# A Three-Helix Minibinder on the Active-Site Surface of a Fungal Glutaredoxin

The binder covered a compact patch of a glutaredoxin from Pezizomycotina: one face built around the start of an active-site helix, with two tyrosines and a proline, and beside it an acidic loop. Glutaredoxins are small enzymes that use active-site cysteines to exchange thiols and disulfides. Every structure and every effect on binding reported here was computed by a structure prediction model that scores interfaces; nothing was measured.

Target sequence: MSAAKTKAQSIIDENPVAVFSKSYCPYCKATKQLLSDAGAKYYTIELDQVDDGADIQAALREINGQSSVPNIYINKKHIGGNSDLQAKKGDLASLLKEAGAV

Starting binder, 87 residues: SRRKRRIIREFRRRLRRSYRRNIRRLNRAQRRLYRTFFDVLDDMLEEDDDEILILYMEWIERKLRKYRRVFGGDFRILLRLIREFMA

A model of the two together, with the target as the first chain:
């Protein structure tokens, strides 16, 4: 397993909510806002701001088939992108409580 | 829109020229700034929503103004393209 894949998996495993993000991305901002509005604690890594960001993004494609950001995990489960999270808005409080993020 | 997409392509072309002219004087952080601008423009070319395109370009404008000196004489041309994009 590559160093980037190990790092991506560690972030997923160690955090109730993990958002793989880019600092300029409006969809990432929307994801963070929804999670903040729900009172969630979430970990975020800005892939455009770290030297191994491209490698991590490629590793995520290998892990879950999604190369785009935001790439969102709750309770070690792949949620998808911003549209996928917004679609779960009605269930979000329950998902976050189950994950221990609230 | 077709008009905004044309401006995005022109911005990218001019940014590439700017990078070539300035690369010898850029430090690592400044080269990362150019690379990030290229990544944003590439994402914008795959984006269909004009409201989202405006948000991307607003991000670019904030960074262009904050780091004006990095771009030297290219600042004015790049800013003009942003204003044309927003019009």

On the target, the first area comprised Lys22, Ser23, Tyr24 and Cys25 in a loop and Pro26 and Tyr27 at the start of the helix. The second was the loop Asp48, Gln49, Val50 and Asp51. The binder approached with its helices 2 and 3. From helix 2, Arg32 formed a salt bridge with the target's Asp51, Thr36 and Val40 packed against Tyr24, and Asp43 hydrogen-bonded to Tyr24. In the following loop, Glu47 packed against Tyr27 and hydrogen-bonded to it. From helix 3, Ile52 covered Pro26 and Tyr27, Leu55 covered Pro26, Tyr56 touched Tyr24 and Pro26, and Trp59 lay on Tyr24. All mutations below are in the binder, and each trial is compared with the best design so far, the template.

## Trial 1: p.Val40Met/p.Leu55Phe

Against the template, the p.Val40Met/p.Leu55Phe variant was predicted to lose on affinity by a wide margin, and the template was kept. Met40 still packed against the target's Tyr24, and Phe55 still covered Pro26. Arg32 even gained a contact with Gln49. The contacts therefore do not explain the loss; the greater bulk of both side chains may have strained a closely packed interface.

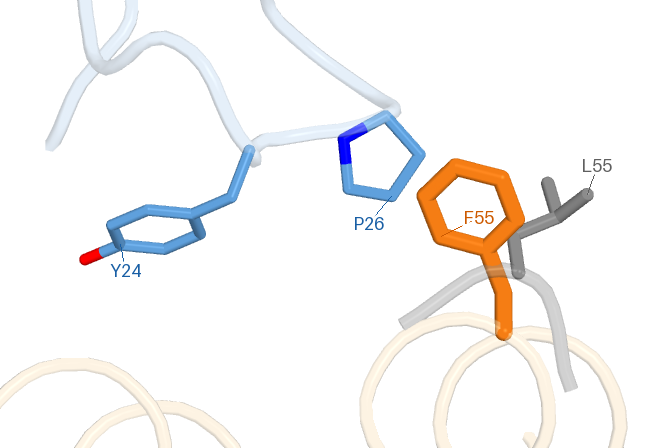
Close-up of p.Leu55Phe near the target's Tyr24 and Pro26, with the old side chain in gray, the new one in orange and the target's residues in blue. Only one of the repeated predictions is pictured each time, with dashes for its possible hydrogen bonds; a bond that most other predictions lack is treated as absent in the text.

## Trial 2: p.Arg32Thr/p.Val40Thr/p.Glu47Phe/p.Ile52Glu

Relative to the template, p.Arg32Thr/p.Val40Thr/p.Glu47Phe/p.Ile52Glu was predicted to weaken the association with the target strongly, and the template stood. The changes replaced the salt bridge to Asp51, the packing on Tyr24, the polar contact with Tyr27 and the nonpolar cover over Pro26 and Tyr27. The model placed the variant too uncertainly for new contacts to be read. A likely contributor was the charged Glu52, poorly suited to a site where isoleucine had met a proline and an aromatic ring.

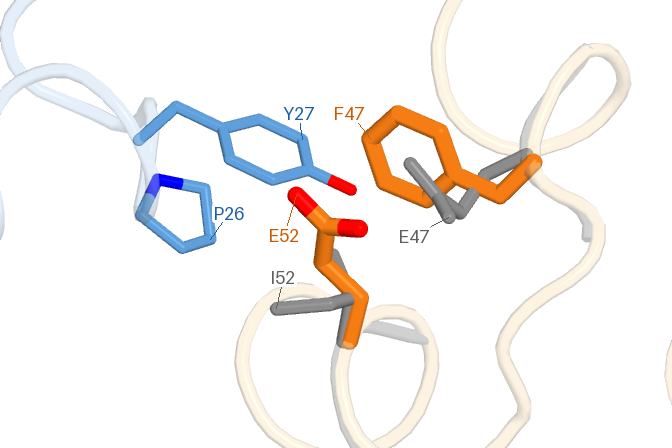
Close-up of p.Ile52Glu and p.Glu47Phe near the target's Pro26 and Tyr27, with the variant laid onto the earlier design's pose.

## Trial 3: p.Arg28Lys/p.Gln30Glu

The p.Arg28Lys/p.Gln30Glu mutations were predicted to spare affinity for the target, with no meaningful difference from the template, which was retained. Both residues sit on helix 2, and neither made a steady contact with the target before or after the change. Lys28 kept the positive charge of arginine, while Glu30 introduced a negative one. The small effect probably reflects the absence of direct contact at either position in this template.

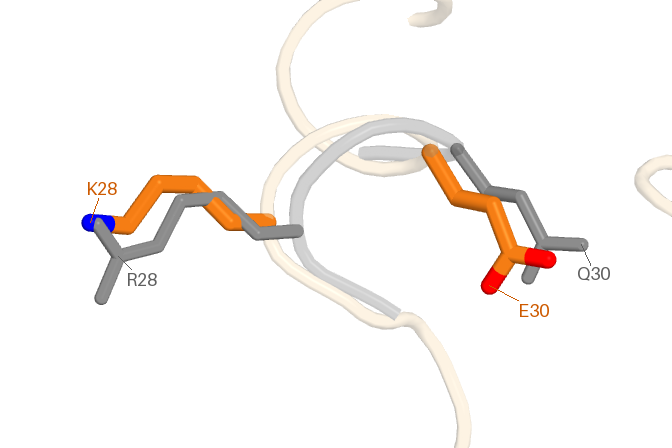
Close-up of p.Arg28Lys and p.Gln30Glu, with no target residue close enough to be drawn.

## Trial 4: p.Leu55Phe/p.Tyr56Ile

What the p.Leu55Phe/p.Tyr56Ile variant did to binding, relative to the template, was predicted to be a large reduction, so the template was unchanged. These neighbors on helix 3 had covered Pro26, with Tyr56 also reaching Tyr24. No reliable placement was obtained for the variant, so the fate of those contacts is unknown. Isoleucine lacks both the ring and the hydroxyl of tyrosine, which may have cost contact with the target's Tyr24 and Pro26, but the two changes cannot be separated.

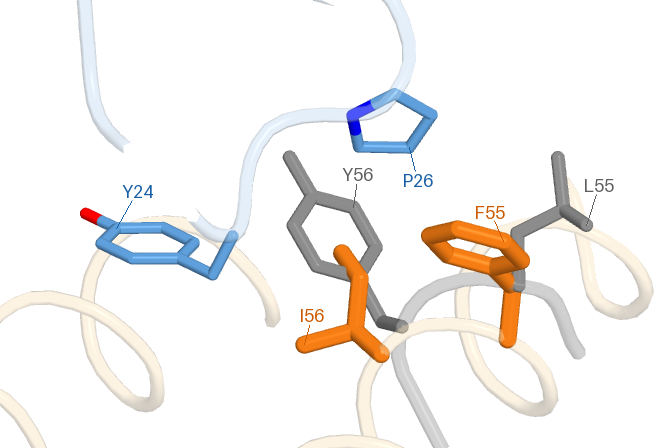
Close-up of p.Leu55Phe and p.Tyr56Ile near the target's Tyr24 and Pro26.

## Trial 5: p.Asp43Glu/p.Leu55Ile

When p.Asp43Glu/p.Leu55Ile was introduced into the template, binding to the target was predicted to be weakened, and the template remained in place. Glu43, near the end of helix 2, kept the hydrogen bond to the target's Tyr24 and added packing against it. Ile55 still covered Pro26. The contact list thus offers no explanation. One possibility is that the longer acid at 43 or the differently branched side chain at 55 fitted less comfortably.

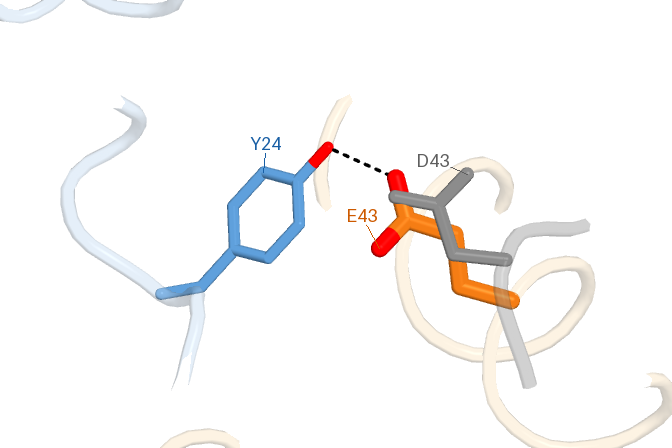
Close-up of p.Asp43Glu near the target's Tyr24.

## Trial 6: p.Arg32Tyr/p.Asp39Glu/p.Glu47Gln/p.Tyr56Phe

Against the template, the p.Arg32Tyr/p.Asp39Glu/p.Glu47Gln/p.Tyr56Phe variant was predicted to lose on affinity, again by a wide margin, and was not carried forward. Arg32 had bridged to Asp51, Glu47 had engaged Tyr27, and Tyr56 had packed on Tyr24 and Pro26; Asp39 had made only marginal contact with Tyr24. The variant's interface could not be modelled with confidence. Replacing Arg32 with a neutral residue removed a charge partner for Asp51, a plausible part of the loss.

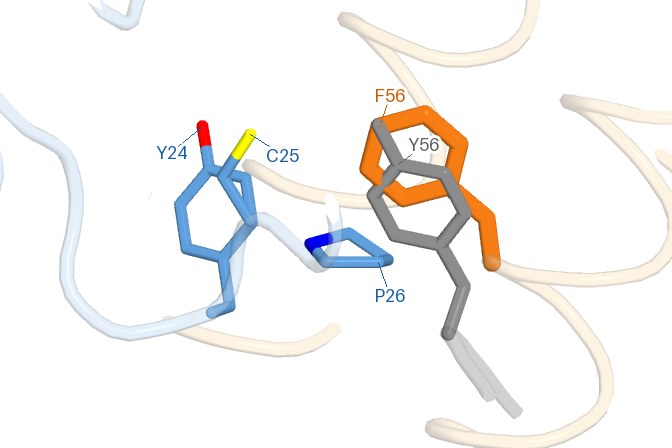
Close-up of p.Tyr56Phe near the target's Tyr24, Cys25 and Pro26.

## Trial 7: p.Asp43Asn/p.Glu47Leu

Relative to the template, p.Asp43Asn/p.Glu47Leu was predicted to weaken the association with the target by a large amount, leaving the template as it was. The two acids had hydrogen-bonded to the two target tyrosines, Asp43 to Tyr24 and Glu47 to Tyr27. Asparagine is polar but uncharged, and leucine cannot form a side-chain hydrogen bond. The loss of that ability at position 47 may have contributed, although the uncertain pose shows no replacement contacts.

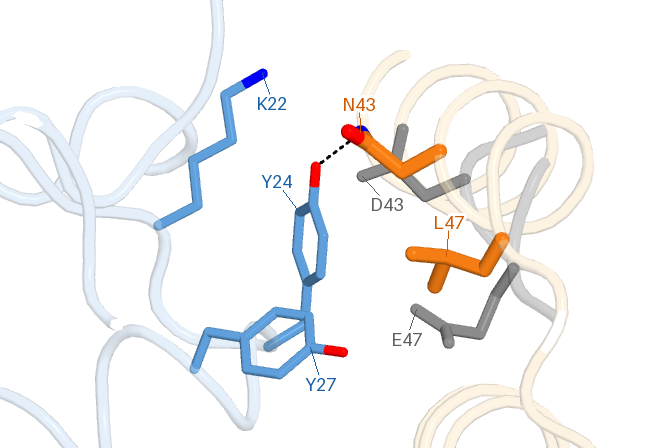
Close-up of p.Asp43Asn and p.Glu47Leu near the target's Lys22, Tyr24 and Tyr27.

## Trial 8: p.Arg32His/p.Val40Glu/p.Glu47Met/p.Trp59Thr

The p.Arg32His/p.Val40Glu/p.Glu47Met/p.Trp59Thr mutations were predicted to compromise affinity for the target severely, and the template was kept. Val40 and Trp59 had both packed on the target's Tyr24, from helices 2 and 3 respectively. Glutamate put a charge at the first site, and threonine left far less surface at the second. Shrinking the large aromatic Trp59 probably exposed part of Tyr24, but four simultaneous changes and an unreliable pose leave their shares unresolved.

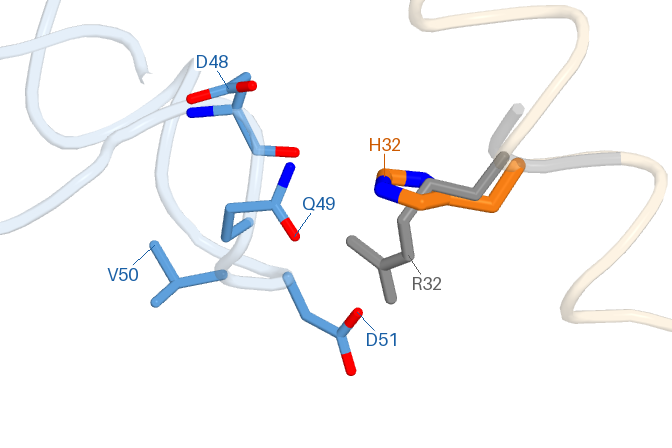
Close-up of p.Arg32His near the target's Asp48, Gln49, Val50 and Asp51, with the variant laid onto the earlier design's pose.

## Trial 9: p.Arg32Glu/p.Val40Ile

What the p.Arg32Glu/p.Val40Ile variant did to binding, relative to the template, was predicted to be a reduction, and the template stayed. Ile40 still packed on the target's Tyr24. At position 32, however, the salt bridge gave way to a glutamate close to Asp51, placing two negative charges near each other. That repulsion is a reasonable explanation, though a contribution from isoleucine cannot be excluded.

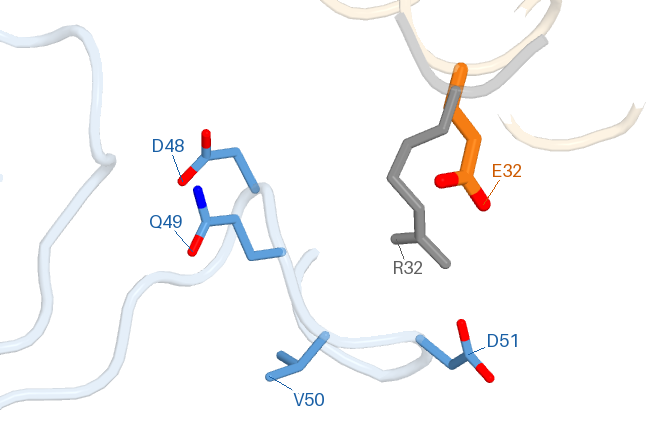
Close-up of p.Arg32Glu near the target's Asp48, Gln49, Val50 and Asp51.

## Trial 10: p.Arg32Met/p.Asp39Asn/p.Glu47Gln/p.Trp59Ala

When p.Arg32Met/p.Asp39Asn/p.Glu47Gln/p.Trp59Ala was introduced into the template, binding to the target was predicted to be greatly weakened, and the template did not change. Methionine has length but no charge to offer Asp51, and alanine retains almost none of the tryptophan surface that had covered Tyr24. The pose was too uncertain to assign new contacts. Losing the aromatic bulk of Trp59 likely mattered, but this combination does not isolate it.

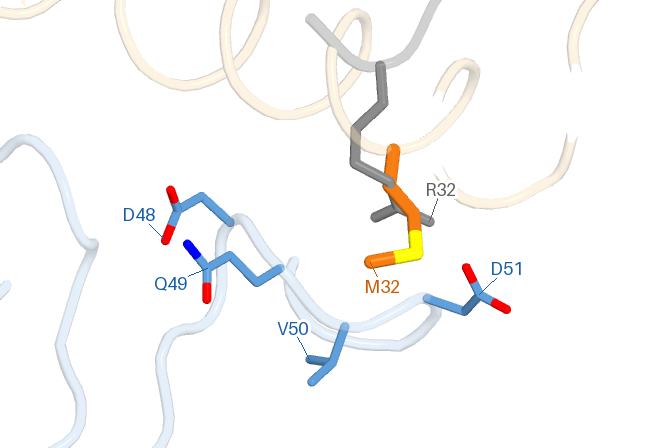
Close-up of p.Arg32Met near the target's Asp48, Gln49, Val50 and Asp51.

## Trial 11: p.Val40Ala/p.Asp49Asn

Against the template, the p.Val40Ala/p.Asp49Asn variant was predicted to win on affinity by a wide margin, and it became the new template. Ala40 still touched the target's Tyr24. Around it, Asp39 now packed on Tyr24, Arg32 packed on Gln49, and Thr36 hydrogen-bonded to Gln49. The smaller side chain at 40 may have let helix 2 settle closer. Residue 49, in the binder's loop, had no steady target contact in either form, and its share is unknown.

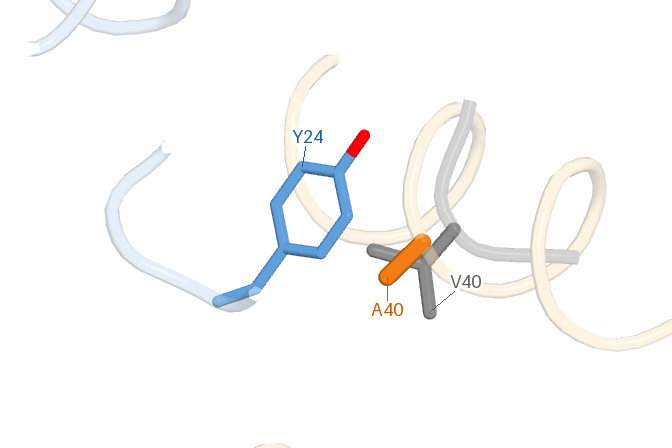
Close-up of p.Val40Ala near the target's Tyr24.

## Trial 12: p.Thr36Ile/p.Ala40Arg/p.Ile52Val/p.Tyr56Leu

Relative to the template, p.Thr36Ile/p.Ala40Arg/p.Ile52Val/p.Tyr56Leu was predicted to weaken the association with the target strongly, so the trial 11 design remained the template. Thr36 had contacted Tyr24 and Gln49, Ala40 had packed on Tyr24, and Ile52 and Tyr56 had covered the Pro26 region. No dependable pose emerged. A large, charged arginine in place of the small Ala40 probably fitted poorly against Tyr24, but the other three changes may also have contributed.

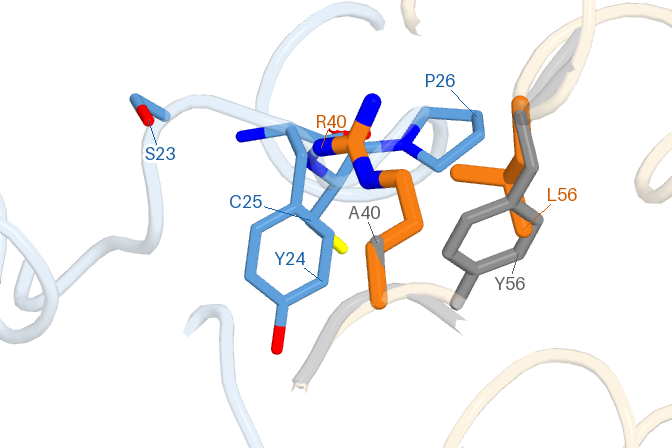
Close-up of p.Tyr56Leu and p.Ala40Arg near the target's Ser23, Tyr24, Cys25 and Pro26, with the variant laid onto the earlier design's pose.

## Trial 13: p.Arg28Gln/p.Arg32Tyr/p.Ala40Arg/p.Glu47Asp

The p.Arg28Gln/p.Arg32Tyr/p.Ala40Arg/p.Glu47Asp mutations were predicted to compromise affinity for the target by a large amount, and the template was retained. In this template, Arg28 and Arg32 both formed salt bridges with the target's Asp51, and Arg32 also engaged Gln49. Glutamine and tyrosine are neutral, so the loss of two positive charges beside an acid is a likely factor. The variant's contacts could not be placed reliably, and the effect of Asp47 could not be judged here.

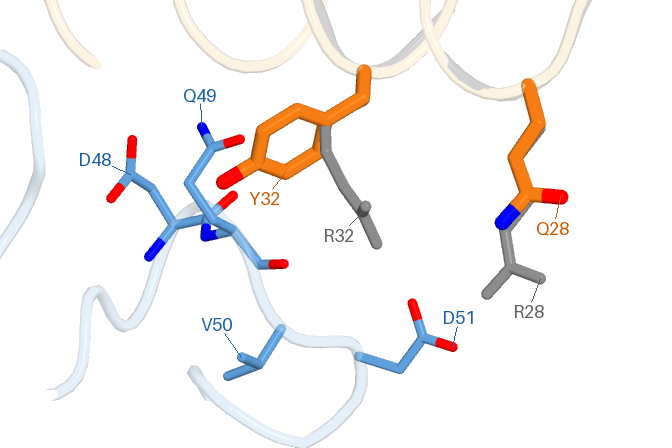
Close-up of p.Arg32Tyr and p.Arg28Gln near the target's Asp48, Gln49, Val50 and Asp51, with the variant laid onto the earlier design's pose.

## Trial 14: p.Asp42Asn/p.Glu46Lys/p.Glu47Asp/p.Ile52Met

What the p.Asp42Asn/p.Glu46Lys/p.Glu47Asp/p.Ile52Met variant did to binding, relative to the template, was predicted to be an improvement, and it became the new template. Asp47 kept the hydrogen bond to the target's Tyr27 and added packing against it. Met52 still covered Pro26 and Tyr27. Residues 42 and 46 had no steady target contact before or after. The binder's Arg62 also no longer sat near the like-charged Lys29 of the target. The added contact at 47 may have helped, but no single change can be credited.

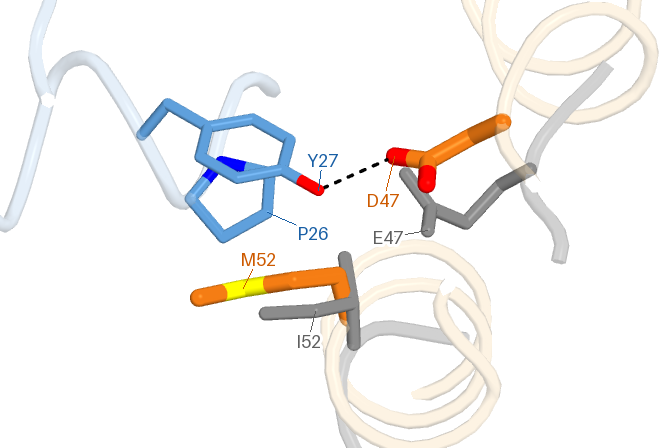
Close-up of p.Ile52Met and p.Glu47Asp near the target's Pro26 and Tyr27.

## Trial 15: p.Arg28Tyr/p.Arg32Tyr

When p.Arg28Tyr/p.Arg32Tyr was introduced into the template, binding to the target was predicted to be weakened, and the trial 14 design was kept. Both tyrosines hydrogen-bonded to the target's Asp51. Tyr32 also packed on Gln49 and hydrogen-bonded to the backbone of Val50 and Asp51. Contacts were therefore plentiful, but both salt bridges were gone. The neutral side chains probably could not replace the charge attraction to Asp51.

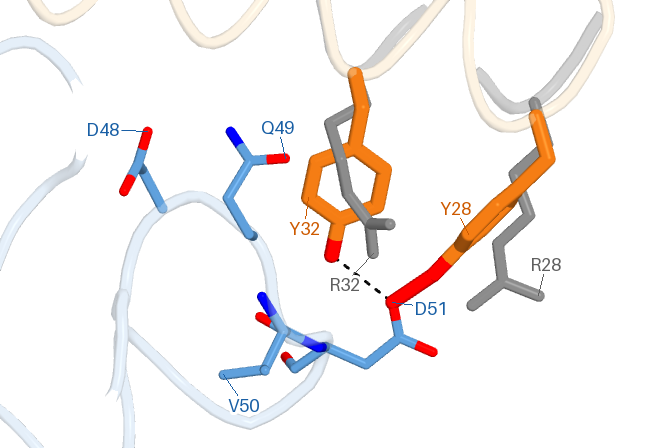
Close-up of p.Arg32Tyr and p.Arg28Tyr near the target's Asp48, Gln49, Val50 and Asp51.

## Trial 16: p.Arg28Glu/p.Arg32Asp/p.Asp39Glu/p.Asp47Ser

Against the template, the p.Arg28Glu/p.Arg32Asp/p.Asp39Glu/p.Asp47Ser variant was predicted to lose on affinity by a wide margin, and the template stood. Glu39 gained a salt bridge with the target's Lys22 and still packed on Tyr24. Elsewhere, the acids at 28 and 32 made no steady contact, Ser47 kept only its hydrogen bond to Tyr27, Asp43 lost its packing on Tyr24, and Trp59 lost its hydrogen bond to the backbone of Ser23. Reversing two charges opposite Asp51 probably outweighed the gain at 39.

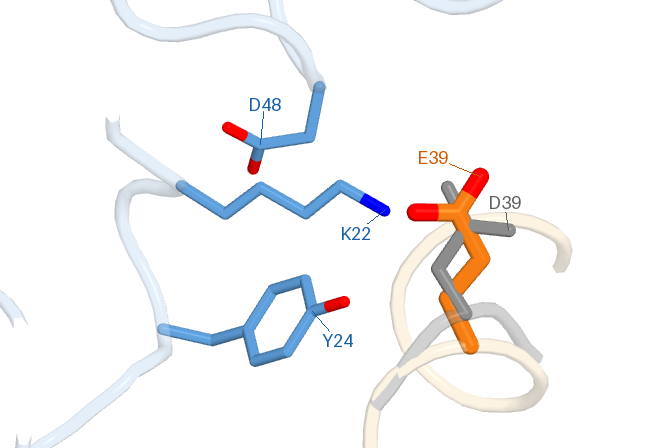
Close-up of p.Asp39Glu near the target's Lys22, Tyr24 and Asp48.

## The Best Design

The trial 14 design was the overall best, with predicted binding far stronger than that of the starting binder. It carried p.Val40Ala, p.Asp42Asn, p.Glu46Lys, p.Glu47Asp, p.Asp49Asn and p.Ile52Met.

Final binder: SRRKRRIIREFRRRLRRSYRRNIRRLNRAQRRLYRTFFDALNDMLKDDNDEMLILYMEWIERKLRKYRRVFGGDFRILLRLIREFMA

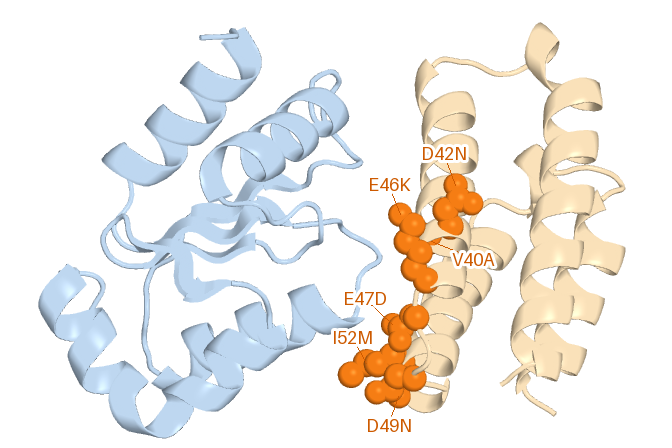
The whole final complex, with the target in pale blue, the binder in pale orange and the side chains that differ from the start as orange spheres.

## What This Target Wants from a Binder

Every trial changed at least two residues, so these lessons describe what the predictions favor, not proven effects of single residues.

Opposite the target's Asp51, they favor positive charge. Arginine at 32 was never replaced without a predicted loss, whether by neutral or acidic residues. Arginine at 28 joined it in the improved designs; lysine there was tolerated in the starting context, where the position made no steady contact.

Around the target's Tyr24, the predictions favor a small residue at 40: alanine appeared in the large gain, while bulkier or charged replacements appeared only in losses. They also favor keeping Asp43, Tyr56 and Trp59, since every variant altering them fared worse, though always alongside other changes. Thr36 was altered only once, in a losing combination. At 39, glutamate can reach Lys22, but its own value remains unresolved.

Over the target's Pro26 and Tyr27, a nonpolar side chain suits position 52, with methionine present in the best design, and leucine is the safest choice at 55. At 47, a short acid that can hydrogen-bond to Tyr27 looks favorable, although aspartate also appeared in a losing combination. The features to avoid are acids facing Asp51, bulk or charge at 40, and loss of the aromatic cover over Tyr24.